The target was an RCK N-terminal domain-containing protein.

Target sequence: MQEKIKVLTIGDYKDSTLENYFKDNENIEFLELALNENTEKLNNKLSNRNVVFLRSNENNLEKLLEIGKALKEKEIITVTILEEKLVIENKEILEKSFNTIFPVTKKDNVENLLLELLKTIDNIVFGVCYINLD

Starting nanobody binder, numbered sequentially: QVQLVESGGGLVQAGGSLRLSCVVSGSISGTYRMGWYRQAPGKQRELVAAIFSRGTTFYVDSVKGRFTISKDNAKKTVYLQMNSLKPEDTADYFCNLYLYSDGPDSVWGQGTQVTVSS

Predicted complex (target, then binder):
Amino acid sequence: MQEKIKVLTIGDYKDSTLENYFKDNENIEFLELALNENTEKLNNKLSNRNVVFLRSNENNLEKLLEIGKALKEKEIITVTILEEKLVIENKEILEKSFNTIFPVTKKDNVENLLLELLKTIDNIVFGVCYINLD
Amino acid sequence: QVQLVESGGGLVQAGGSLRLSCVVSGSISGTYRMGWYRQAPGKQRELVAAIFSRGTTFYVDSVKGRFTISKDNAKKTVYLQMNSLKPEDTADYFCNLYLYSDGPDSVWGQGTQVTVSS
Repeated sequence: MQEKIKVLTIGDYKDSTLENYFKDNENIEFLELALNENTEKLNNKLSNRNVVFLRSNENNLEKLLEIGKALKEKEIITVTILEEKLVIENKEILEKSFNTIFPVTKKDNVENLLLELLKTIDNIVFGVCYINLD
Repeated sequence: QVQLVESGGGLVQAGGSLRLSCVVSGSISGTYRMGWYRQAPGKQRELVAAIFSRGTTFYVDSVKGRFTISKDNAKKTVYLQMNSLKPEDTADYFCNLYLYSDGPDSVWGQGTQVTVSS
């Protein structure tokens, strides 16, 4: 697959700034999943060669975990960004759904953090040298 | 403001069953996860099972297939049905409420002892 990095937004959340920044990028694809949908809608878009950044509003954590678990069971690498206290207090549950979690605090701008993470991964994975980011 | 009261612990023979109850007093606003944790003497507290506000459940591998978490919203009660009990299930069992929609917050009960004799 040409795009190795997928950004999957669950629910009605959308950040046009992030999508506009990467609109011409061949390495990153943006995907959406409604709350009433499941991963089967994405079967032709996802494989175990992808890294998937999952995003949702905080009120949709249960759906986020459901989708993350389904993808991880297919051996797809799953990554998310969650509030630090939530990560600390729910580690065992979260590990069933995510390979990597970037903890943030209330002071962090989560949208900017995701932008900088995606820029960094794009530069390292597809730049001058190959580095294992995990 | 929110308080959790556990009940249902006791002494039981290996292979037996117990049902733990956790009654929630007060009002819960937003999305949440209820969980049962256990702590054996000299060990760290560990998650056993969890149930989310919309009913999604989670179990650690050591209890999967033997324990069932459920809830009754009308009674504000979360249950842990423990079947095929083993001596290694002996522990203090704690109910936990985690609120995550308005900033993470955690509430704990005082625990109920389960002793499984061989």

All structures and binding effects here came from building and evaluating computer models, not from measurement.

## Design 1: T31I and F52A

Together, T31I and F52A were predicted to diminish binding sharply. In the starting binder, Thr31 in CDR1 only grazed the target's Asn59, while Phe52 in CDR2 lay against its Glu62, Leu65 and Ile93. The variant could not be placed reliably. Removing an aromatic ring from a partly hydrophobic patch was the likelier cause, though neither substitution was tested alone.

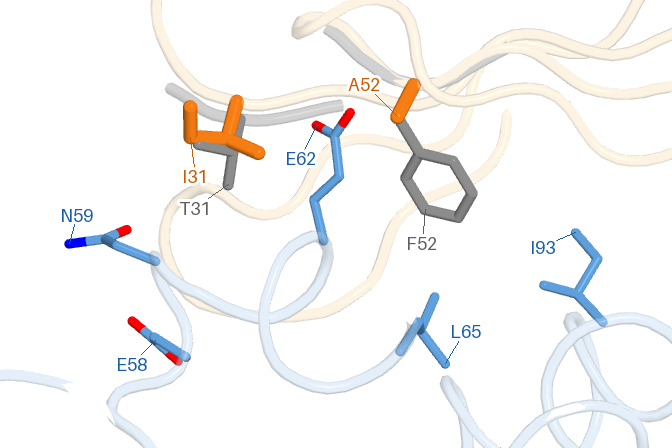
T31I and F52A overlaid on the earlier pose near target Asn59, Glu62, Leu65 and Ile93, with old side chains gray, new ones orange and target residues blue. The close-ups each come from a single predicted structure, whose polar contacts are dashed; the text follows the consensus of the predictions, so the two can differ.

## Design 2: R54L and S101D

The design carrying R54L and S101D underperformed the starting binder in silico. Leu54 kept the arginine's packing and backbone hydrogen bond with target Glu62, and Asp101 in CDR3 stayed peripheral. Binder Ser53 gained hydrogen bonds to Glu62, while Ser106 lost one to target Glu89. Both substitutions made the binder more negative, which may have suited this glutamate-rich surface poorly.

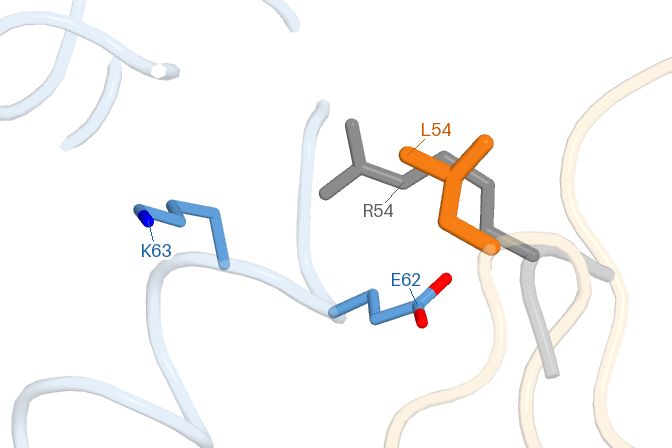
R54L beside target Glu62 and Lys63.

## Design 3: R33Q, G55H, F58Y and P104H

For R33Q, G55H, F58Y and P104H, the predicted effect was negative. All four original residues had touched the target: Arg33 and Gly55 hydrogen-bonded to its Asn90 and Glu62, respectively, Phe58 covered its Ile93 and Lys96, and Pro104 met its Glu83 and Lys85. With no dependable model of the new complex, no single substitution could be blamed.

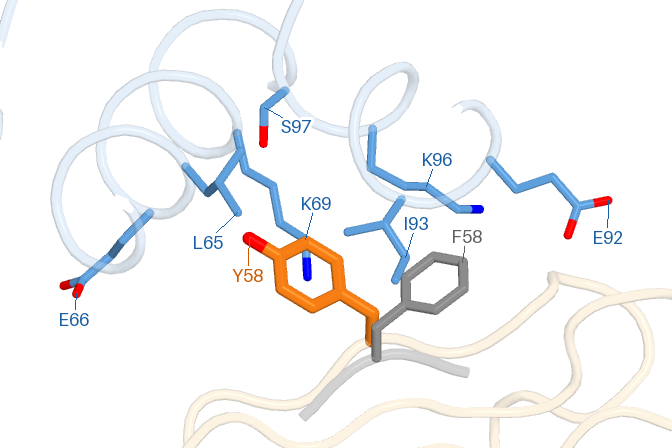
F58Y among target residues including Glu92, Ile93 and Lys96.

## Design 4: G55I

G55I alone was predicted to be very harmful. The binder's Gly55 had made a backbone hydrogen bond to target Glu62, and the variant found no convincing orientation. Glycine allows tight turns that a branched residue resists, so isoleucine may have distorted CDR2.

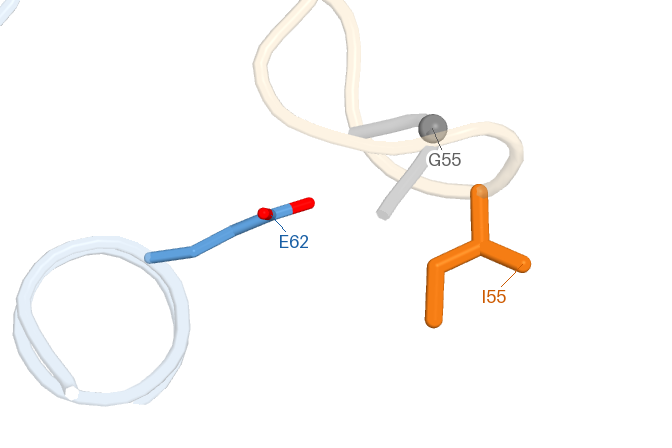
G55I superimposed on the earlier pose, next to target Glu62.

## Design 5: T31S and A50I

Combining T31S with A50I was predicted to diminish binding. Binder Thr31 and Ala50 had lightly touched target Asn59 and Ile93, respectively. The new contacts were uncertain, but isoleucine may have needed more room than position 50 offered.

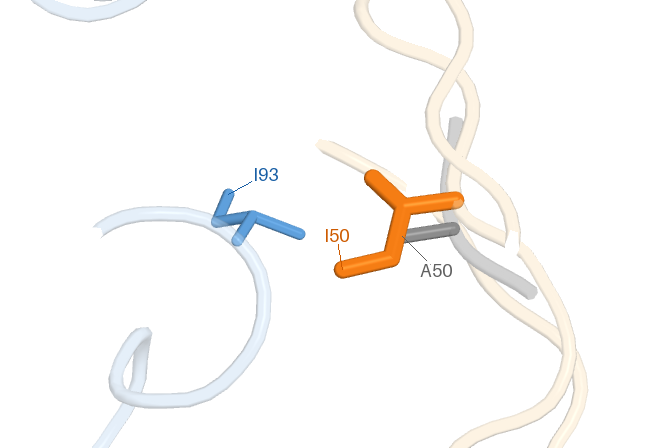
A50I next to target Ile93.

## Design 6: S53K

With S53K, the binder outperformed the starting design in silico and became the current lead. Lysine, like serine, only brushed target Glu62. Elsewhere, binder Thr57 and Tyr98 gained hydrogen bonds to target Lys69 and Glu89, respectively, and binder Tyr100 reached target Leu86, while binder Ser106 lost its bond to Glu89. Positive charge near an acidic patch may have helped, although no salt bridge appeared at position 53.

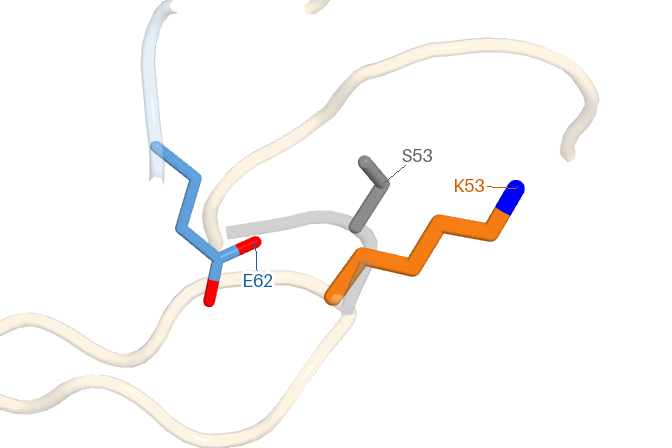
S53K near target Glu62.

## Design 7: F52H, G55Y, T57W and Y98V

Adding F52H, G55Y, T57W and Y98V had a strongly negative predicted effect. In the current lead, Phe52 covered target Leu65 and Ile93, while Gly55, Thr57 and Tyr98 hydrogen-bonded to target Glu62, Lys69 and Glu89, respectively. No trustworthy complex emerged. A more polar ring at 52, the loss of glycine and a shorter side chain at 98 were all plausible causes.

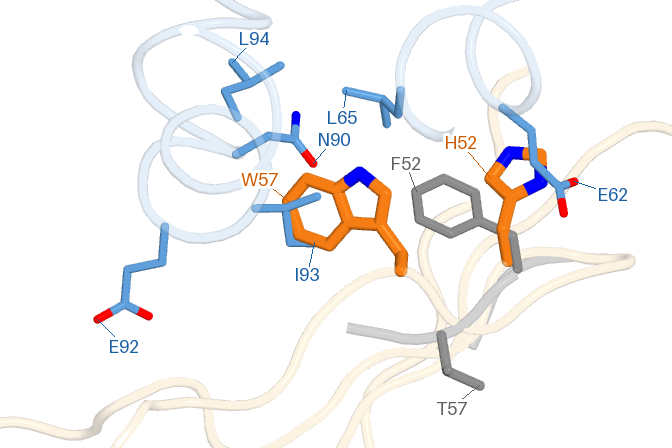
F52H and T57W laid over the earlier pose, with target residues including Glu62, Leu65 and Ile93.

## Design 8: T31S and S106A

The pair T31S and S106A was predicted to be harmless but no improvement, and was not kept. Ser31 turned a faint contact into a hydrogen bond with the backbone of target Asn59, while position 106 had no stable contact before or after. Hydrogen bonds lost from binder Thr57 and Tyr98 may have offset the gain.

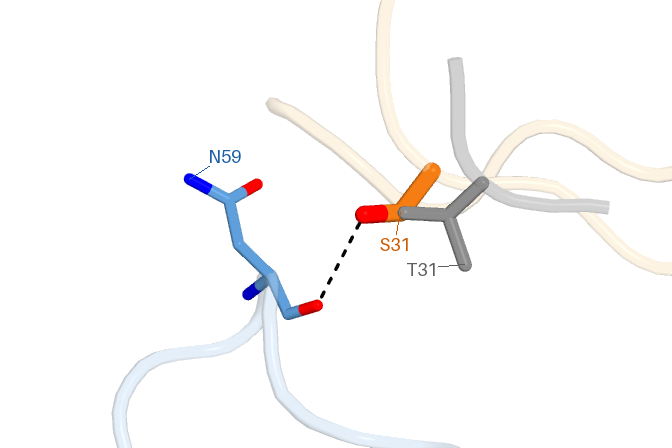
T31S beside target Asn59.

## Design 9: G55P and T56I

G55P with T56I underperformed the current lead by a wide margin in silico. Both original residues had gripped target Glu62 through their backbones, and Thr56 had added a side-chain hydrogen bond. The variant's placement was unresolved, but proline has no backbone NH and isoleucine no hydroxyl, so the pair probably offered that carboxylate fewer donors.

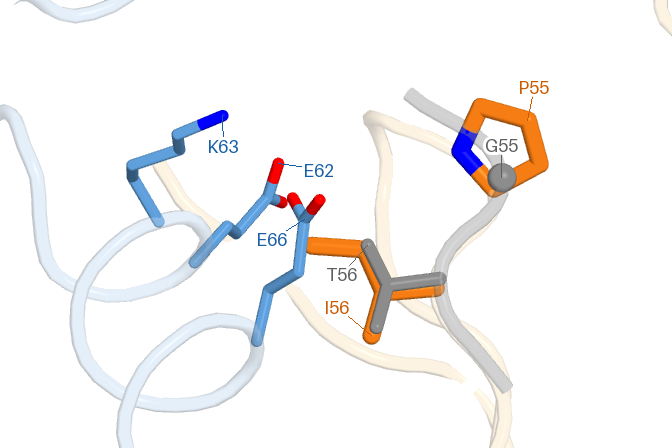
G55P and T56I near target Glu62, Lys63 and Glu66.

## Design 10: A50L

On its own, A50L was predicted to diminish binding greatly. The binder's Ala50 had only skimmed target Ile93, and the leucine variant gave no reliable arrangement. Together with design 5, this suggested a tight space: a light contact need not mean room to grow.

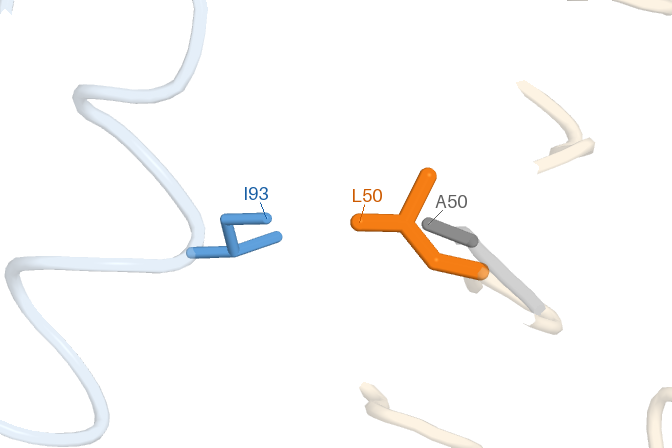
A50L beside target Ile93.

## Design 11: T57W

The predicted effect of T57W was neutral, so the current lead kept its threonine. Tryptophan preserved the backbone hydrogen bond to target Lys69 and also leaned against that residue. The extra contact brought no evident advantage.

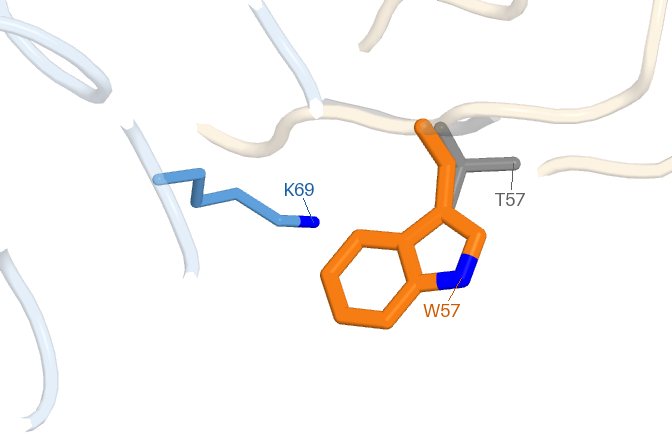
T57W alongside target Lys69.

## Design 12: T56Y and P104S

T56Y and P104S were predicted to boost binding substantially, and both joined Lys53 in the current lead. Thr56 had engaged only target Glu62. Tyr56 gave up the side-chain hydrogen bond but kept the backbone one, and spread across Glu62, Leu65, Glu66 and Lys69 on the target helix. A broad ring can cover both a leucine and the carbon stems of charged residues.

In CDR3, Ser104 retained contact with target Lys85 and added a backbone hydrogen bond to it. Binder Arg33 also bonded to the backbone of target Glu89, while binder Thr57 lost its bond to Lys69. Either substitution, or both, could have driven the gain.

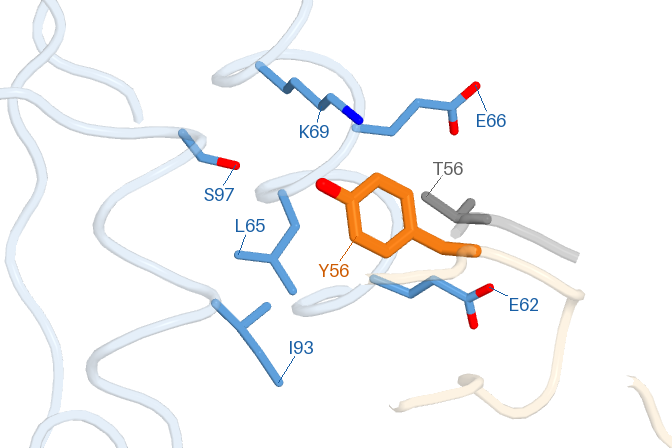
T56Y with target residues including Glu62, Leu65, Glu66 and Lys69.

## Design 13: K53R, R54S, Y56T and S104P

K53R and R54S, combined with the reversions Y56T and S104P, were predicted to be very harmful. Ser54 formed a hydrogen bond to target Glu62, but the backbone bonds to that residue from binder positions 53 through 56 disappeared. Thr56 lacked the tyrosine's reach along the helix, and Pro104 hardly met target Lys85. Both loops appeared to loosen their hold.

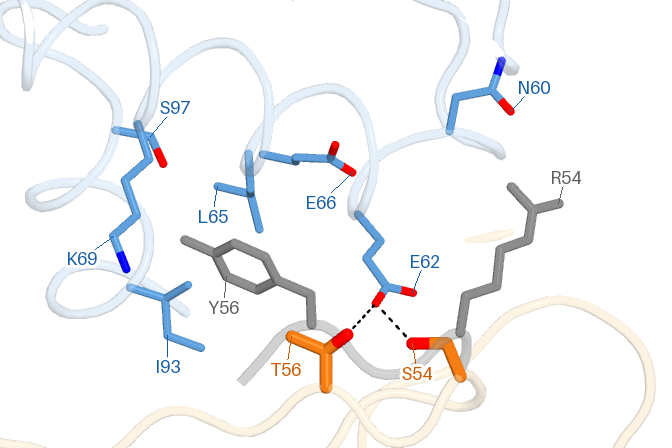
Y56T and R54S near target residues including Glu62, Leu65, Glu66 and Lys69.

## Design 14: F52Y, F58K, S101R and S104Y

A design with F52Y, F58K, S101R and S104Y underperformed severely in silico. In the current lead, both phenylalanines rested on target Ile93, Ser101 grazed target Asn59, and Ser104 bonded to target Lys85. The new interface could not be modelled with confidence. Putting a hydroxyl and a charge into the packing around Ile93 was one possible explanation.

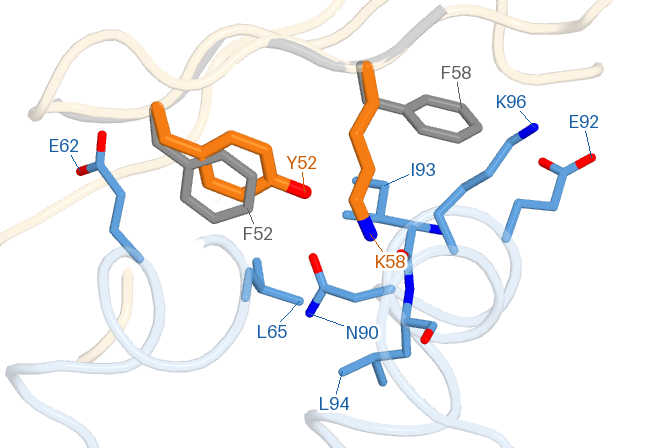
F52Y and F58K overlaid on the earlier pose, with target residues including Leu65, Ile93 and Lys96.

## Design 15: R54S

Tested by itself, R54S had a strongly negative predicted effect. Arginine had packed against target Glu62 and bonded to it through the backbone, whereas serine scarcely reached it. Binder Gly55 and Tyr56 lost their backbone bonds to Glu62 too. Since leucine had preserved the local contacts in design 2, a larger side chain may have helped seat the loop, with arginine's charge a possible further benefit.

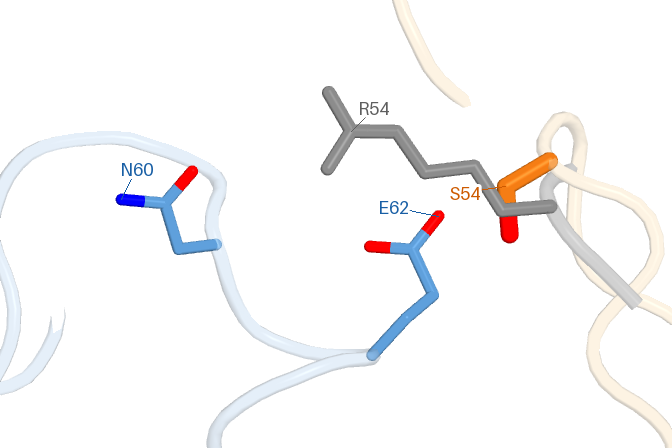
R54S near target Asn60 and Glu62.

## Design 16: F58Y, L99F, S101Y and D105Y

As a group, F58Y, L99F, S101Y and D105Y were predicted to be helpful, and all entered the current lead. Tyr58 kept the phenylalanine's contacts with target Glu92, Ile93 and Lys96, and Tyr101 settled against target Asn59, which serine had only brushed. Positions 99 and 105 made no lasting target contact before or after.

Binder Arg33 gained packing with target Ile93, although some contacts faded, including binder Lys53's backbone bond to target Glu62. The new packing or the removal of a negative charge may have contributed, but neither was isolated.

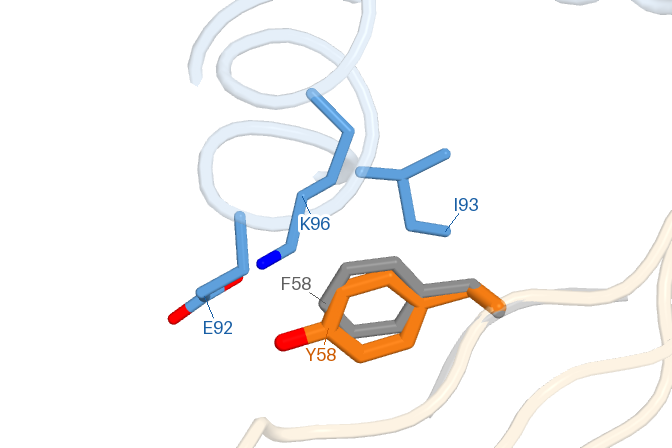
F58Y beside target Glu92, Ile93 and Lys96.

## Design 17: T31S, K53S, Y56T and Y100F

The set T31S, K53S, Y56T and Y100F was predicted to diminish binding markedly. Ser53 and Thr56 both made backbone and side-chain hydrogen bonds to target Glu62, but Tyr56's coverage of target Leu65, Glu66 and Lys69 was gone. Ser31 touched target Asn59 more lightly, while Phe100 still met target Leu61 and Leu86. Extra hydrogen bonds apparently could not make up for the lost packing and positive charge.

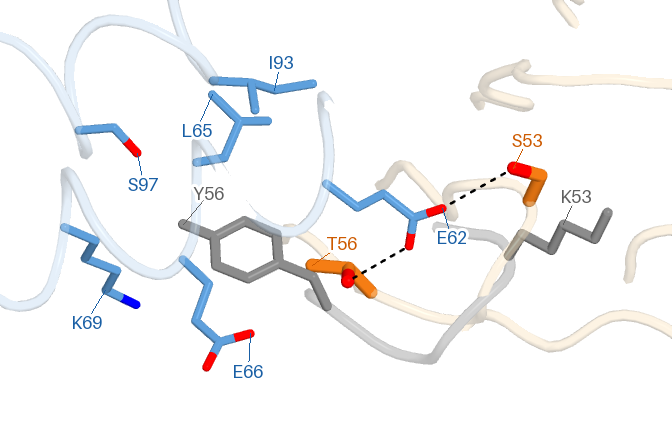
Y56T and K53S with target residues including Glu62, Leu65, Glu66 and Lys69.

## The final sequence and its lessons

Design 16 was the best overall and far outperformed the starting binder in silico, with a confidently modelled interface. It carried S53K, T56Y, F58Y, L99F, S101Y, P104S and D105Y.

Final sequence: QVQLVESGGGLVQAGGSLRLSCVVSGSISGTYRMGWYRQAPGKQRELVAAIFKRGYTYYVDSVKGRFTISKDNAKKTVYLQMNSLKPEDTADYFCNLYFYYDGSYSVWGQGTQVTVSS

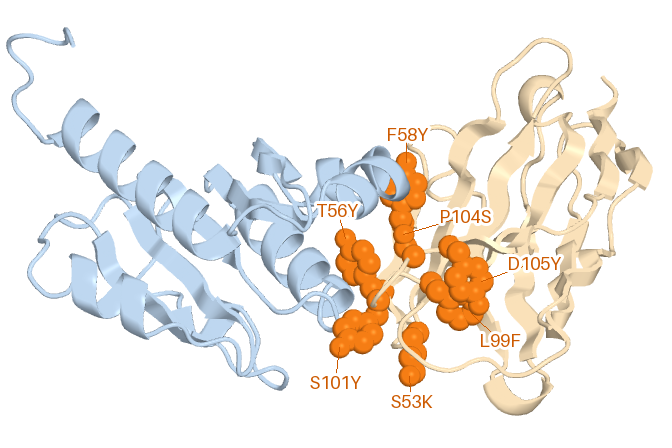
The whole final complex, with the target pale blue, the binder pale orange and side chains that differ from the start as orange spheres.

The predictions favored a CDR2 loop that held target Glu62 through the backbones of Arg54, Gly55 and Tyr56, with a positive Lys53 alongside. Around that anchor they favored aromatic rings: binder Phe52 over target Leu65 and Ile93, Tyr56 along the target helix from Glu62 to Lys69, and phenylalanine or tyrosine at 58 against target Ile93 and Lys96. The evidence for these rings came from combined substitutions.

Supporting contacts, none tested in isolation, came from binder Arg33 bonding to target Glu89 and Asn90, and from a salt bridge between framework Asp61 and target Lys96. The binder's Tyr98, Tyr100 and Tyr101 together covered target Glu89, Leu61, Leu86 and Asn59.

The clearest things to avoid, according to the predictions, were bulky replacements for the binder's Ala50 or Gly55 and shortening its Arg54 to serine. Designs that replaced Phe52, made the binder more negative, or traded Tyr56's broad packing for a small polar side chain also fared poorly.